# Fitting a Minibinder to the Helical Face of EACC1

A tryptophan, with its broad, flat ring, is the most distinctive residue of our site on effector-associated constant component EACC1, from *Streptomyces*. It belongs to a mostly helical surface that mixes nonpolar side chains, small hydroxyl-bearing ones and acids.

The target sequence, possibly one domain of the protein: MEIVIRLDEPERAEEELRSLYTWLLSEPEFRRHVRLSLASSRAPEPGAQGDMIDVLSLVLGTSLNTGALALSIATWRSTRPRQITVTLERSDGRSVTVTATSPQEAQRAVESLLDNDPGDASGATS

The starting design, a 74-residue minibinder: SRKIRRLSREILRLIRAHPRVLRAHASIFRRMKREFDPETLIEYMEVLIPVMKRVIREAEEEAAEEGGGGEEHN

Predicted structure:
Amino acid sequence: MEIVIRLDEPERAEEELRSLYTWLLSEPEFRRHVRLSLASSRAPEPGAQGDMIDVLSLVLGTSLNTGALALSIATWRSTRPRQITVTLERSDGRSVTVTATSPQEAQRAVESLLDNDPGDASGATS
Amino acid sequence: SRKIRRLSREILRLIRAHPRVLRAHASIFRRMKREFDPETLIEYMEVLIPVMKRVIREAEEEAAEEGGGGEEHN
């Protein structure tokens, strides 16, 4: 499963994504079970100097503790001196945007994205 | 502070009972204690406990499935 993380911080996105990258890599279990990469979502431009980092990509191993990952991301967010809006998107198109300051709401939002969907709200047909 | 002690005791009890499964959670808890004021710490401890219990349950279910070939000797 692949997750892309973006931050709604245009000037500080790379700085904060590097902070999150370092935070996650400090856990040996995540190093073993998650491949992390910093990337640019923009197409390369002629004459542009370097790529601006604006996404953090995670490739999740099958043995990964998704509850621990969700908790770790929520914990990191609460360490930041400013509120940061975090958007996580799965490769299948599902996404969540975390704006809450409550630890419980932040952890639940991320965990619900990381869990397999057992036929929840997305199962409603119009 | 009484609530912090009670919640910490429960967290440490779970970690000590399942040290390999909860290694990441133990590290996260140490970071929480260093980084958070008491109000924030209480909120995260209340989140951490059910997260850890879910992980323990899933690990036990996975072990049972792998080794759950029944011994049907009669």

All structures and binding changes here are computational predictions, not experimental observations. The binder meets the target through its second and third helices and the loop between them. Each trial makes replacements in the best design so far, the incumbent, and is judged against it.

## 1. p.Ala24Ile and p.Tyr44Ile

The binder's Ala24, in helix 2, rests against target Glu29. Its Tyr44, in helix 3, touches target Leu71, Ala74, Thr75, Ser78 and Pro103, hydrogen bonding to Ser78 and the Ala74 backbone. The pair is evaluated for binding, and the prediction is unfavorable. No reliable pose emerges, and neither replacement can be blamed individually.

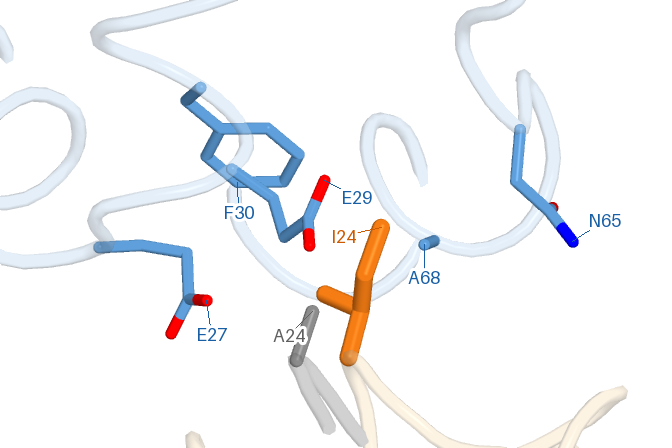
Binder p.Ala24Ile near target Glu29, Phe30 and Ala68, with the old side chain gray, the new one orange and target residues blue. Throughout, dashed lines are the polar contacts of just the one model drawn; the discussion ignores those that don't recur across predictions.

## 2. p.Met32Ser and p.Val47Ala

Binder Met32, in helix 2, lies against target Leu71 and Thr75, while binder Val47, in helix 3, meets target Pro103, Gln104 and Gln107. With both replacements included, the binder is expected to underperform the incumbent. Its placement is uncertain, but shortening both side chains plausibly sacrifices nonpolar packing.

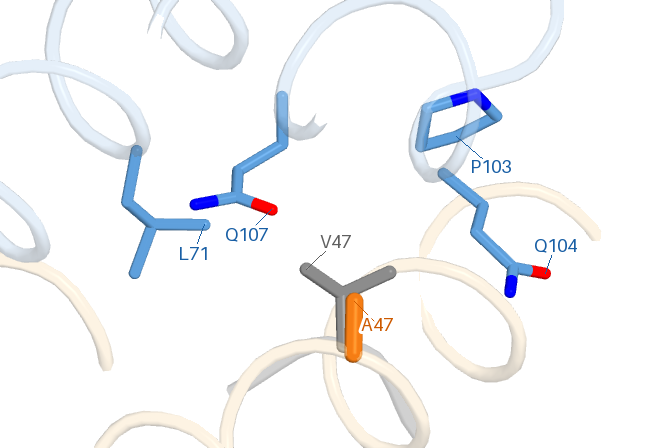
Binder p.Val47Ala, overlaid on the earlier pose, with target Leu71, Pro103, Gln104 and Gln107.

## 3. p.Leu48Ala

Leu48, in binder helix 3, touches target Leu71. Relative to the incumbent, alanine weakens the modelled association. There is no dependable structure to inspect, though a methyl group probably cannot reach far enough to replace a leucine-to-leucine contact.

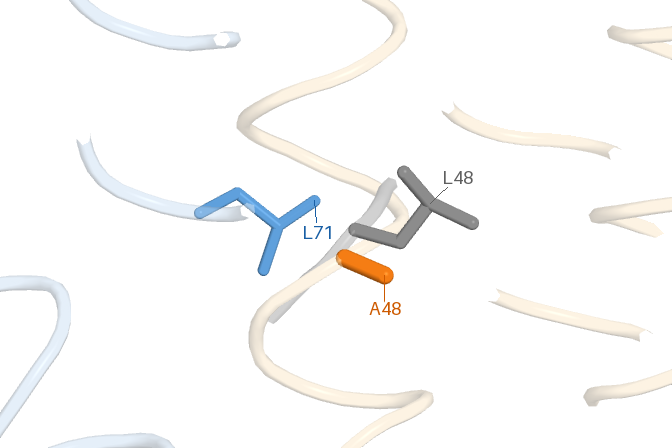
Binder p.Leu48Ala beside target Leu71.

## 4. p.Ala24Tyr

Binder Ala24, which contacts target Glu29, now receives a large aromatic side chain. Predicted binding after this replacement is weaker. The new contacts cannot be assigned with confidence; one reasonable inference is that the position has little room for bulk.

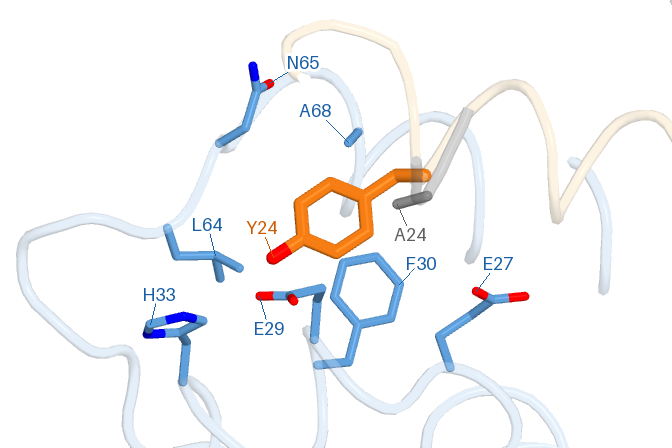
Binder p.Ala24Tyr with target Glu29, Phe30, His33 and Ala68.

## 5. p.Met32Ile and p.Glu43Lys

Binder Met32, against target Leu71 and Thr75, becomes branched. Binder Glu43, in helix 3 against target Pro103, reverses its charge. Together the replacements compromise predicted affinity. Without a trustworthy pose or either change made alone, we cannot separate shape from charge.

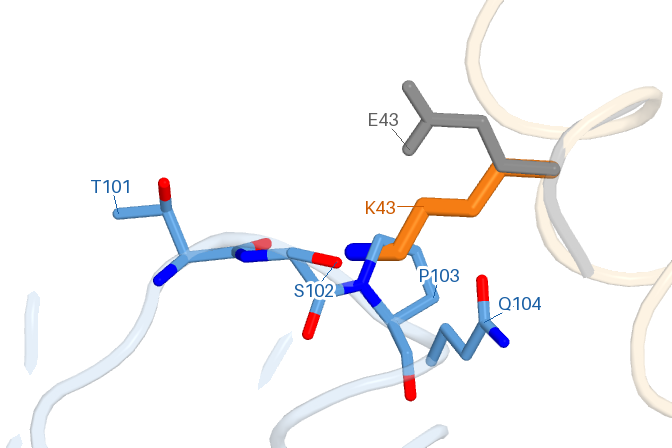
Binder p.Glu43Lys, overlaid on the earlier pose, with target Ser102, Pro103 and Gln104.

## 6. p.Glu43Trp

Here binder Glu43 changes alone, offering a ring to its neighbour, target Pro103. In the prediction, this renders the binder less sticky toward the target. Aromatic rings often stack well on proline, but no convincing arrangement appears here, and the contacts leave the loss unexplained.

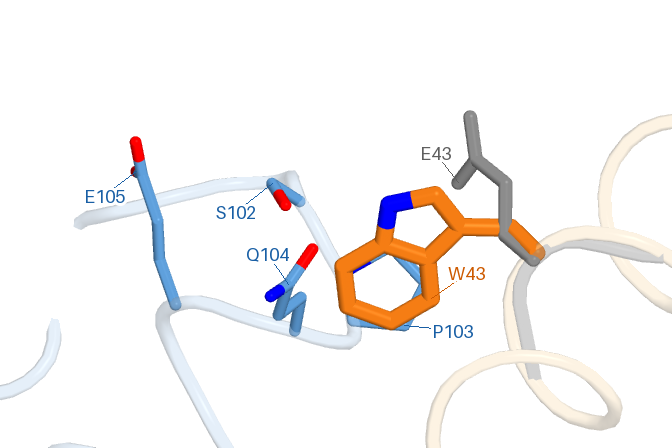
Binder p.Glu43Trp, superimposed on the earlier pose, with target Pro103, Gln104 and Glu105.

## 7. p.Met32Tyr

Tyrosine takes the place of binder Met32, which touches target Leu71 and Thr75. The computed verdict on binding is unfavorable, and the pose is unresolved. Methionine's flexible, unbranched chain may fit where a rigid ring cannot. The serine and isoleucine results agree with that reading, although each involves a second replacement.

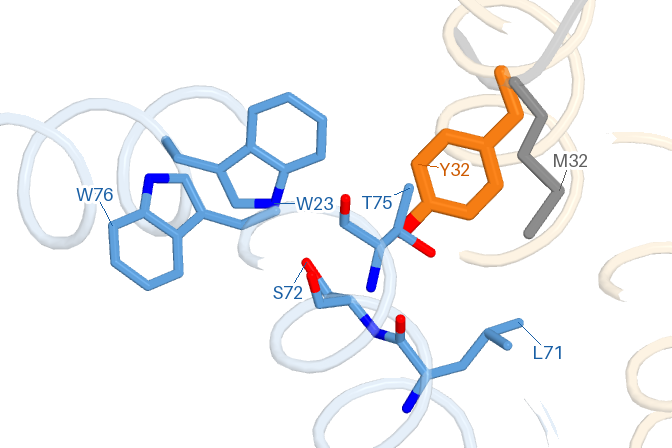
Binder p.Met32Tyr, overlaid on the earlier pose, with target Trp23, Leu71, Thr75 and Trp76.

## 8. p.Arg54His

Arg54, in binder helix 3, forms a salt bridge with target Glu111. With histidine in its place, the binder is expected to track the incumbent closely. The new ring only grazes that glutamate, suggesting that the bridge contributes little overall, as is common where water competes for the charges. The starting design remains the incumbent.

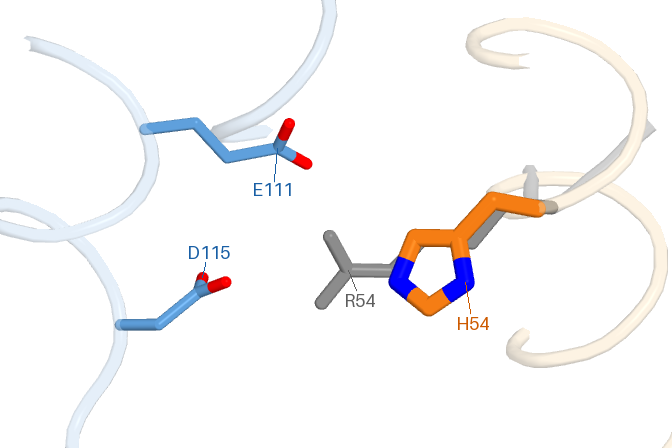
Binder p.Arg54His with target Glu111 and Asp115.

## 9. p.Tyr44Ser

Binder Tyr44 spreads across the target from Leu71 to Ser78 and Pro103; serine keeps a hydroxyl but drops the ring. Relative to the incumbent, this weakens the predicted association. No pose is secure, but a hydroxyl so close to the backbone probably cannot reproduce tyrosine's reach or packing.

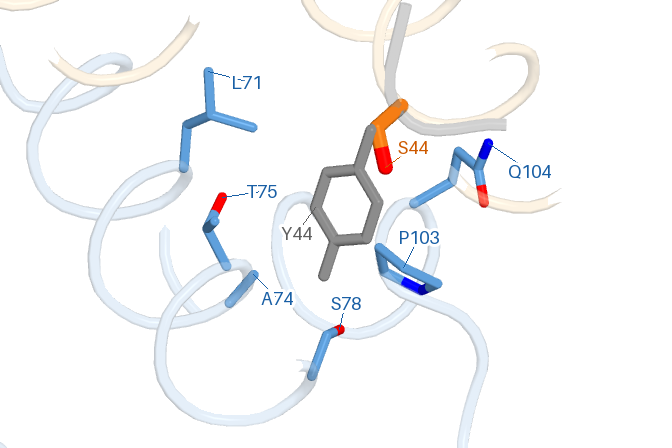
Binder p.Tyr44Ser with target Leu71, Ala74, Thr75, Ser78 and Pro103.

## 10. p.Tyr44His

The same binder tyrosine, hydrogen bonded to target Ser78 and the backbone of target Ala74, now becomes a smaller ring. Predicted binding is far stronger, and this variant becomes the incumbent.

Binder His44 keeps the hydrogen bond to target Ser78 and lies against that serine and target Pro103, giving up tyrosine's other contacts. The contacts alone do not explain so large a gain. Perhaps a compact polar ring lets the helices seat more comfortably while supplying reach that serine lacks.

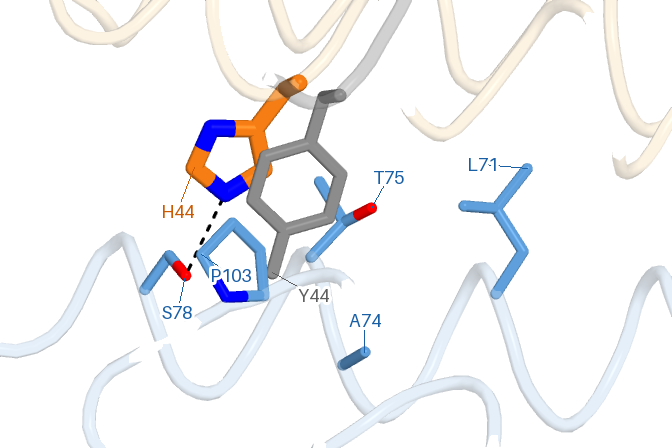
Binder p.Tyr44His with target Leu71, Ala74, Thr75, Ser78 and Pro103.

## 11. p.Glu58Trp

Glu58, in binder helix 3, sits near the like charge of target Asp115. Replacing it with tryptophan severely compromises predicted affinity.

The new ring finds no stable partner. Elsewhere, binder His44 trades packing against target Ser78 for Thr75, while binder Leu48 and Val51 pick up target Leu71 and Gly67, respectively. These shifts do not account for the loss. Notice that removing an apparent repulsion need not help.

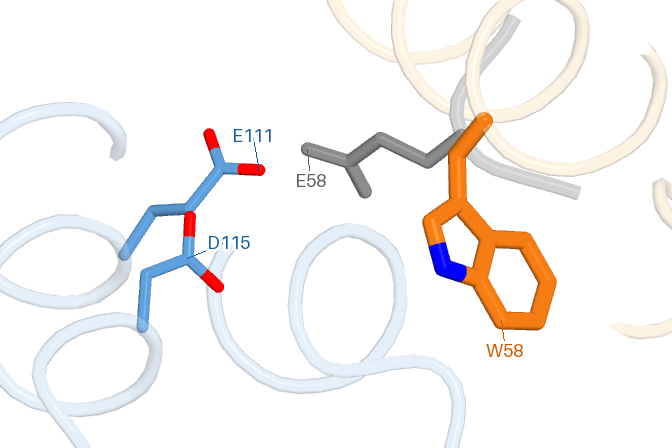
Binder p.Glu58Trp with target Glu111 and Asp115.

## 12. p.Ala24Arg

Binder Ala24 touches target Glu29, and arginine brings an opposite charge to that acid. As modelled, the replacement renders the binder far less sticky, with no well-defined pose. As with tyrosine here, bulk is a likely problem, apparently outweighing any charge attraction.

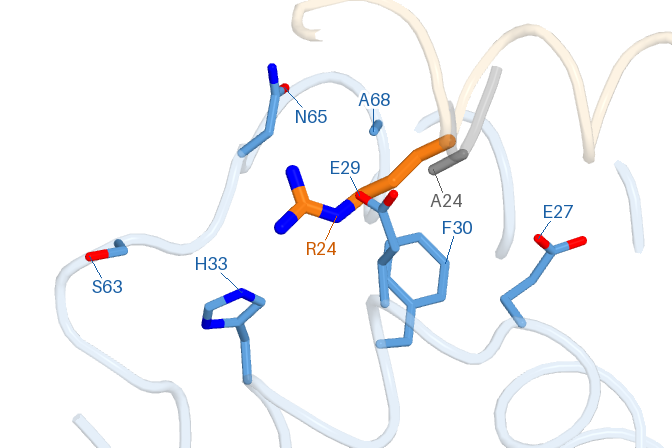
Binder p.Ala24Arg with target Glu27, Glu29, Phe30 and His33.

## 13. p.His44Asp

Binder His44 hydrogen bonds to target Ser78 and leans on target Pro103. Aspartate is evaluated in its place, and the prediction is strongly unfavorable. The geometry is uncertain, but being small and polar seems insufficient: aspartate has no ring to pack, and its charge is costly to withdraw from water.

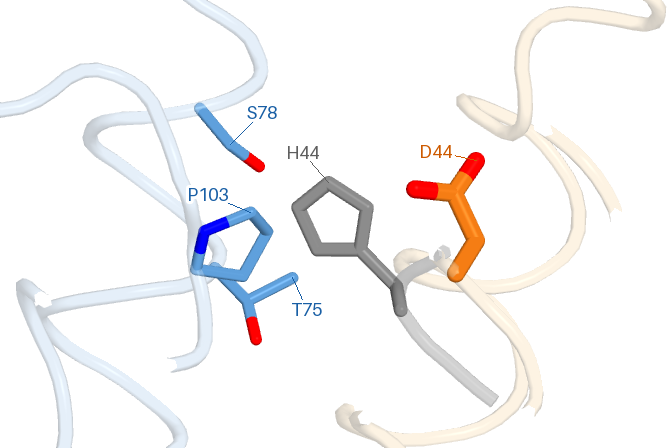
Binder p.His44Asp with target Thr75, Ser78 and Pro103.

## 14. p.Arg31Pro

Arg31, in binder helix 2, lies along the target's distinctive Trp23, hydrogen bonding to its backbone and to target Ser26. As long as proline is included, the binder is expected to fall far short of the incumbent. No credible pose results. Proline cannot donate those hydrogen bonds and probably distorts the helix too, so the loss may reflect folding as well as contact.

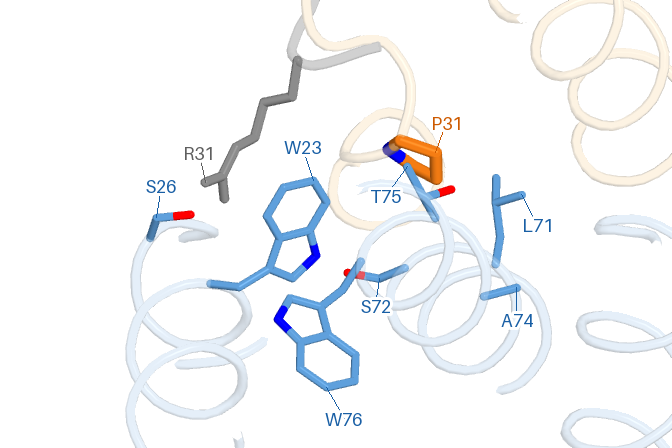
Binder p.Arg31Pro, overlaid on the earlier pose, with target Trp23 and Ser26.

## 15. p.Phe36Leu

Phe36, in the binder's connecting loop, touches target Thr75, Ser78 and Thr79. Relative to the incumbent, leucine strengthens the predicted association, and it is carried forward with His44.

Binder Leu36 touches only target Ser78. Meanwhile, binder Val47 and Leu48 gain target Leu71, and binder His44 shifts its packing from target Ser78 to Thr75. Binder Ile28 loses target Leu71, and binder Met32 loses target Thr75. A smaller nonpolar loop residue may let helix 3 settle more favorably.

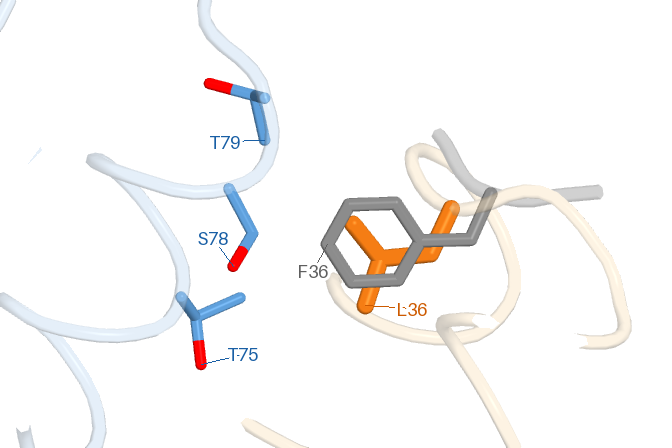
Binder p.Phe36Leu with target Thr75, Ser78 and Thr79.

## 16. p.Arg23Lys and p.Ala24Arg

In the incumbent's helix 2, Arg23 forms a salt bridge with target Glu29 and lies near target Arg32; binder Ala24 touches the same glutamate. Computed binding after both replacements is far weaker.

Binder Lys23 keeps the bridge, and binder Arg24 contacts target Glu29, Phe30 and Ala68 and hydrogen bonds to target His33. Binder Arg31 even gains a bridge to target Glu27. Added contacts thus need not mean a better design. Trial 12 makes arginine at position 24 the likelier cause, although the lysine is untested alone.

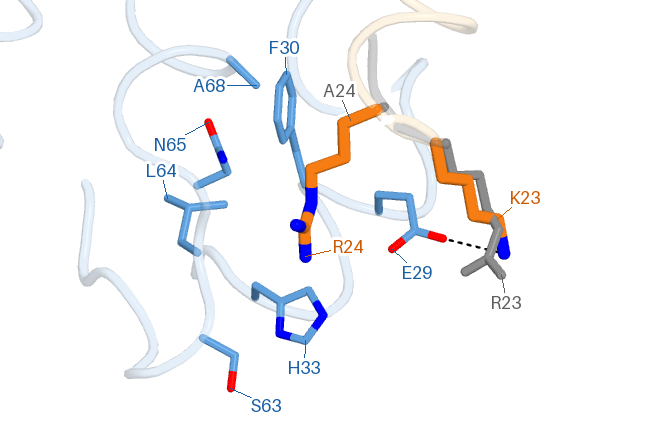
Binder p.Ala24Arg and p.Arg23Lys with target Glu29, Phe30, His33 and Ala68.

## 17. p.Arg23Pro

Binder Arg23, bridged to target Glu29 and close to the like charge of target Arg32, becomes proline. The replacement greatly compromises predicted affinity. Proline still touches the glutamate but cannot pair with its charge. The missing bridge, strain in the helix, or both may be responsible.

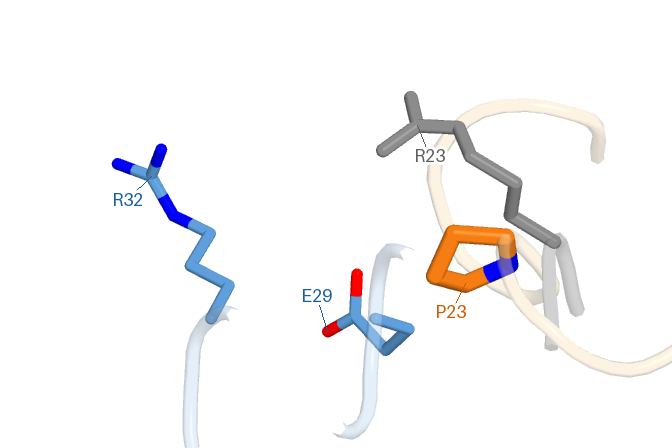
Binder p.Arg23Pro with target Glu29 and Arg32.

## 18. p.Leu36Lys

The binder's loop residue Leu36, against target Ser78, is exchanged for a positively charged side chain. In the calculation, lysine renders the binder much less sticky, and its placement is unclear. Since both phenylalanine and leucine serve here, the position probably prefers nonpolar chemistry.

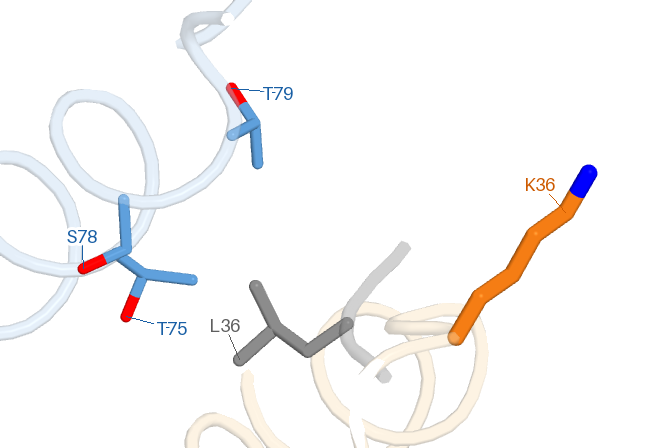
Binder p.Leu36Lys, superimposed on the earlier pose, with target Thr75, Ser78 and Thr79.

## 19. p.Glu35Ile and p.Val55Ala

Glu35, in binder helix 2, touches target Trp23 and Thr79; Val55, in binder helix 3, touches target Asn65. The predicted effect of the pair on binding is favorable, and both replacements are kept.

Binder Ile35 rests on target Trp23, while binder Ala55 only brushes target Asn65, which binder His25 now contacts. Binder Ile28 and Leu36 lose target Ser72 and Ser78, respectively. Isoleucine may suit the tryptophan ring better than an acid does, and alanine may make room near the asparagine, but neither can be credited separately.

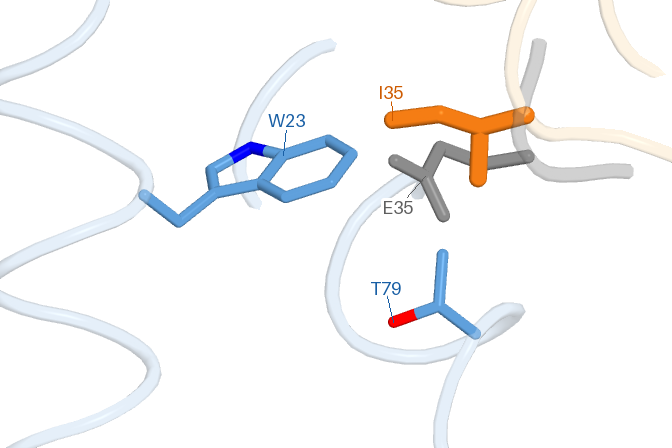
Binder p.Glu35Ile with target Trp23 and Thr79.

## What this target wants

The best design overall carries p.Glu35Ile, p.Phe36Leu, p.Tyr44His and p.Val55Ala. It is predicted to bind far better than the start, with a confidently modelled interface.

Its sequence: SRKIRRLSREILRLIRAHPRVLRAHASIFRRMKRILDPETLIEHMEVLIPVMKRAIREAEEEAAEEGGGGEEHN

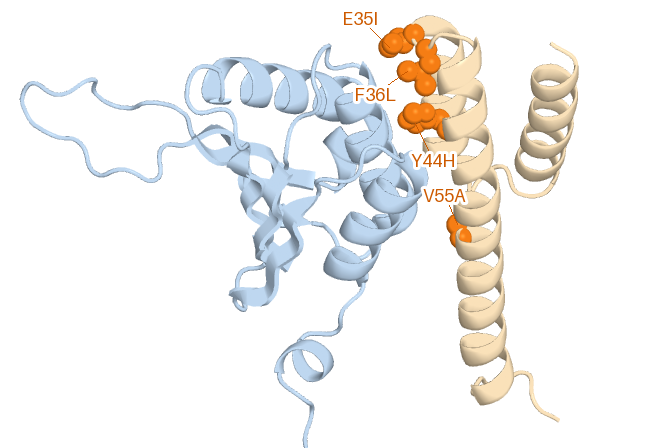
The whole final complex, with the target pale blue, the binder pale orange and side chains that differ from the start as orange spheres.

The predictions favor a nonpolar centre, with binder Met32, Val47 and Leu48 gathered on target Leu71. Beside it, the clearest preference is for histidine at binder position 44, a compact ring that hydrogen bonds to target Ser78. Leucine is preferred at position 36 of the binder's loop, although it ends without a direct target contact.

Along helix 2, the favored design keeps binder Arg31 against target Trp23 and Ser26, binder Arg23 paired with target Glu29, and a small alanine at binder position 24. The binder's Ile35 and Ala55 are supported only as a pair, while its position 54 accepts either arginine or histidine.

Within the binder, the predictions argue against bulk at 24, proline at 23 or 31, tyrosine at 32, lysine at 36, serine or aspartate at 44, alanine at 48, and tryptophan at 43 or 58. On this surface, they generally favor a well-fitted side chain of moderate size over a larger one.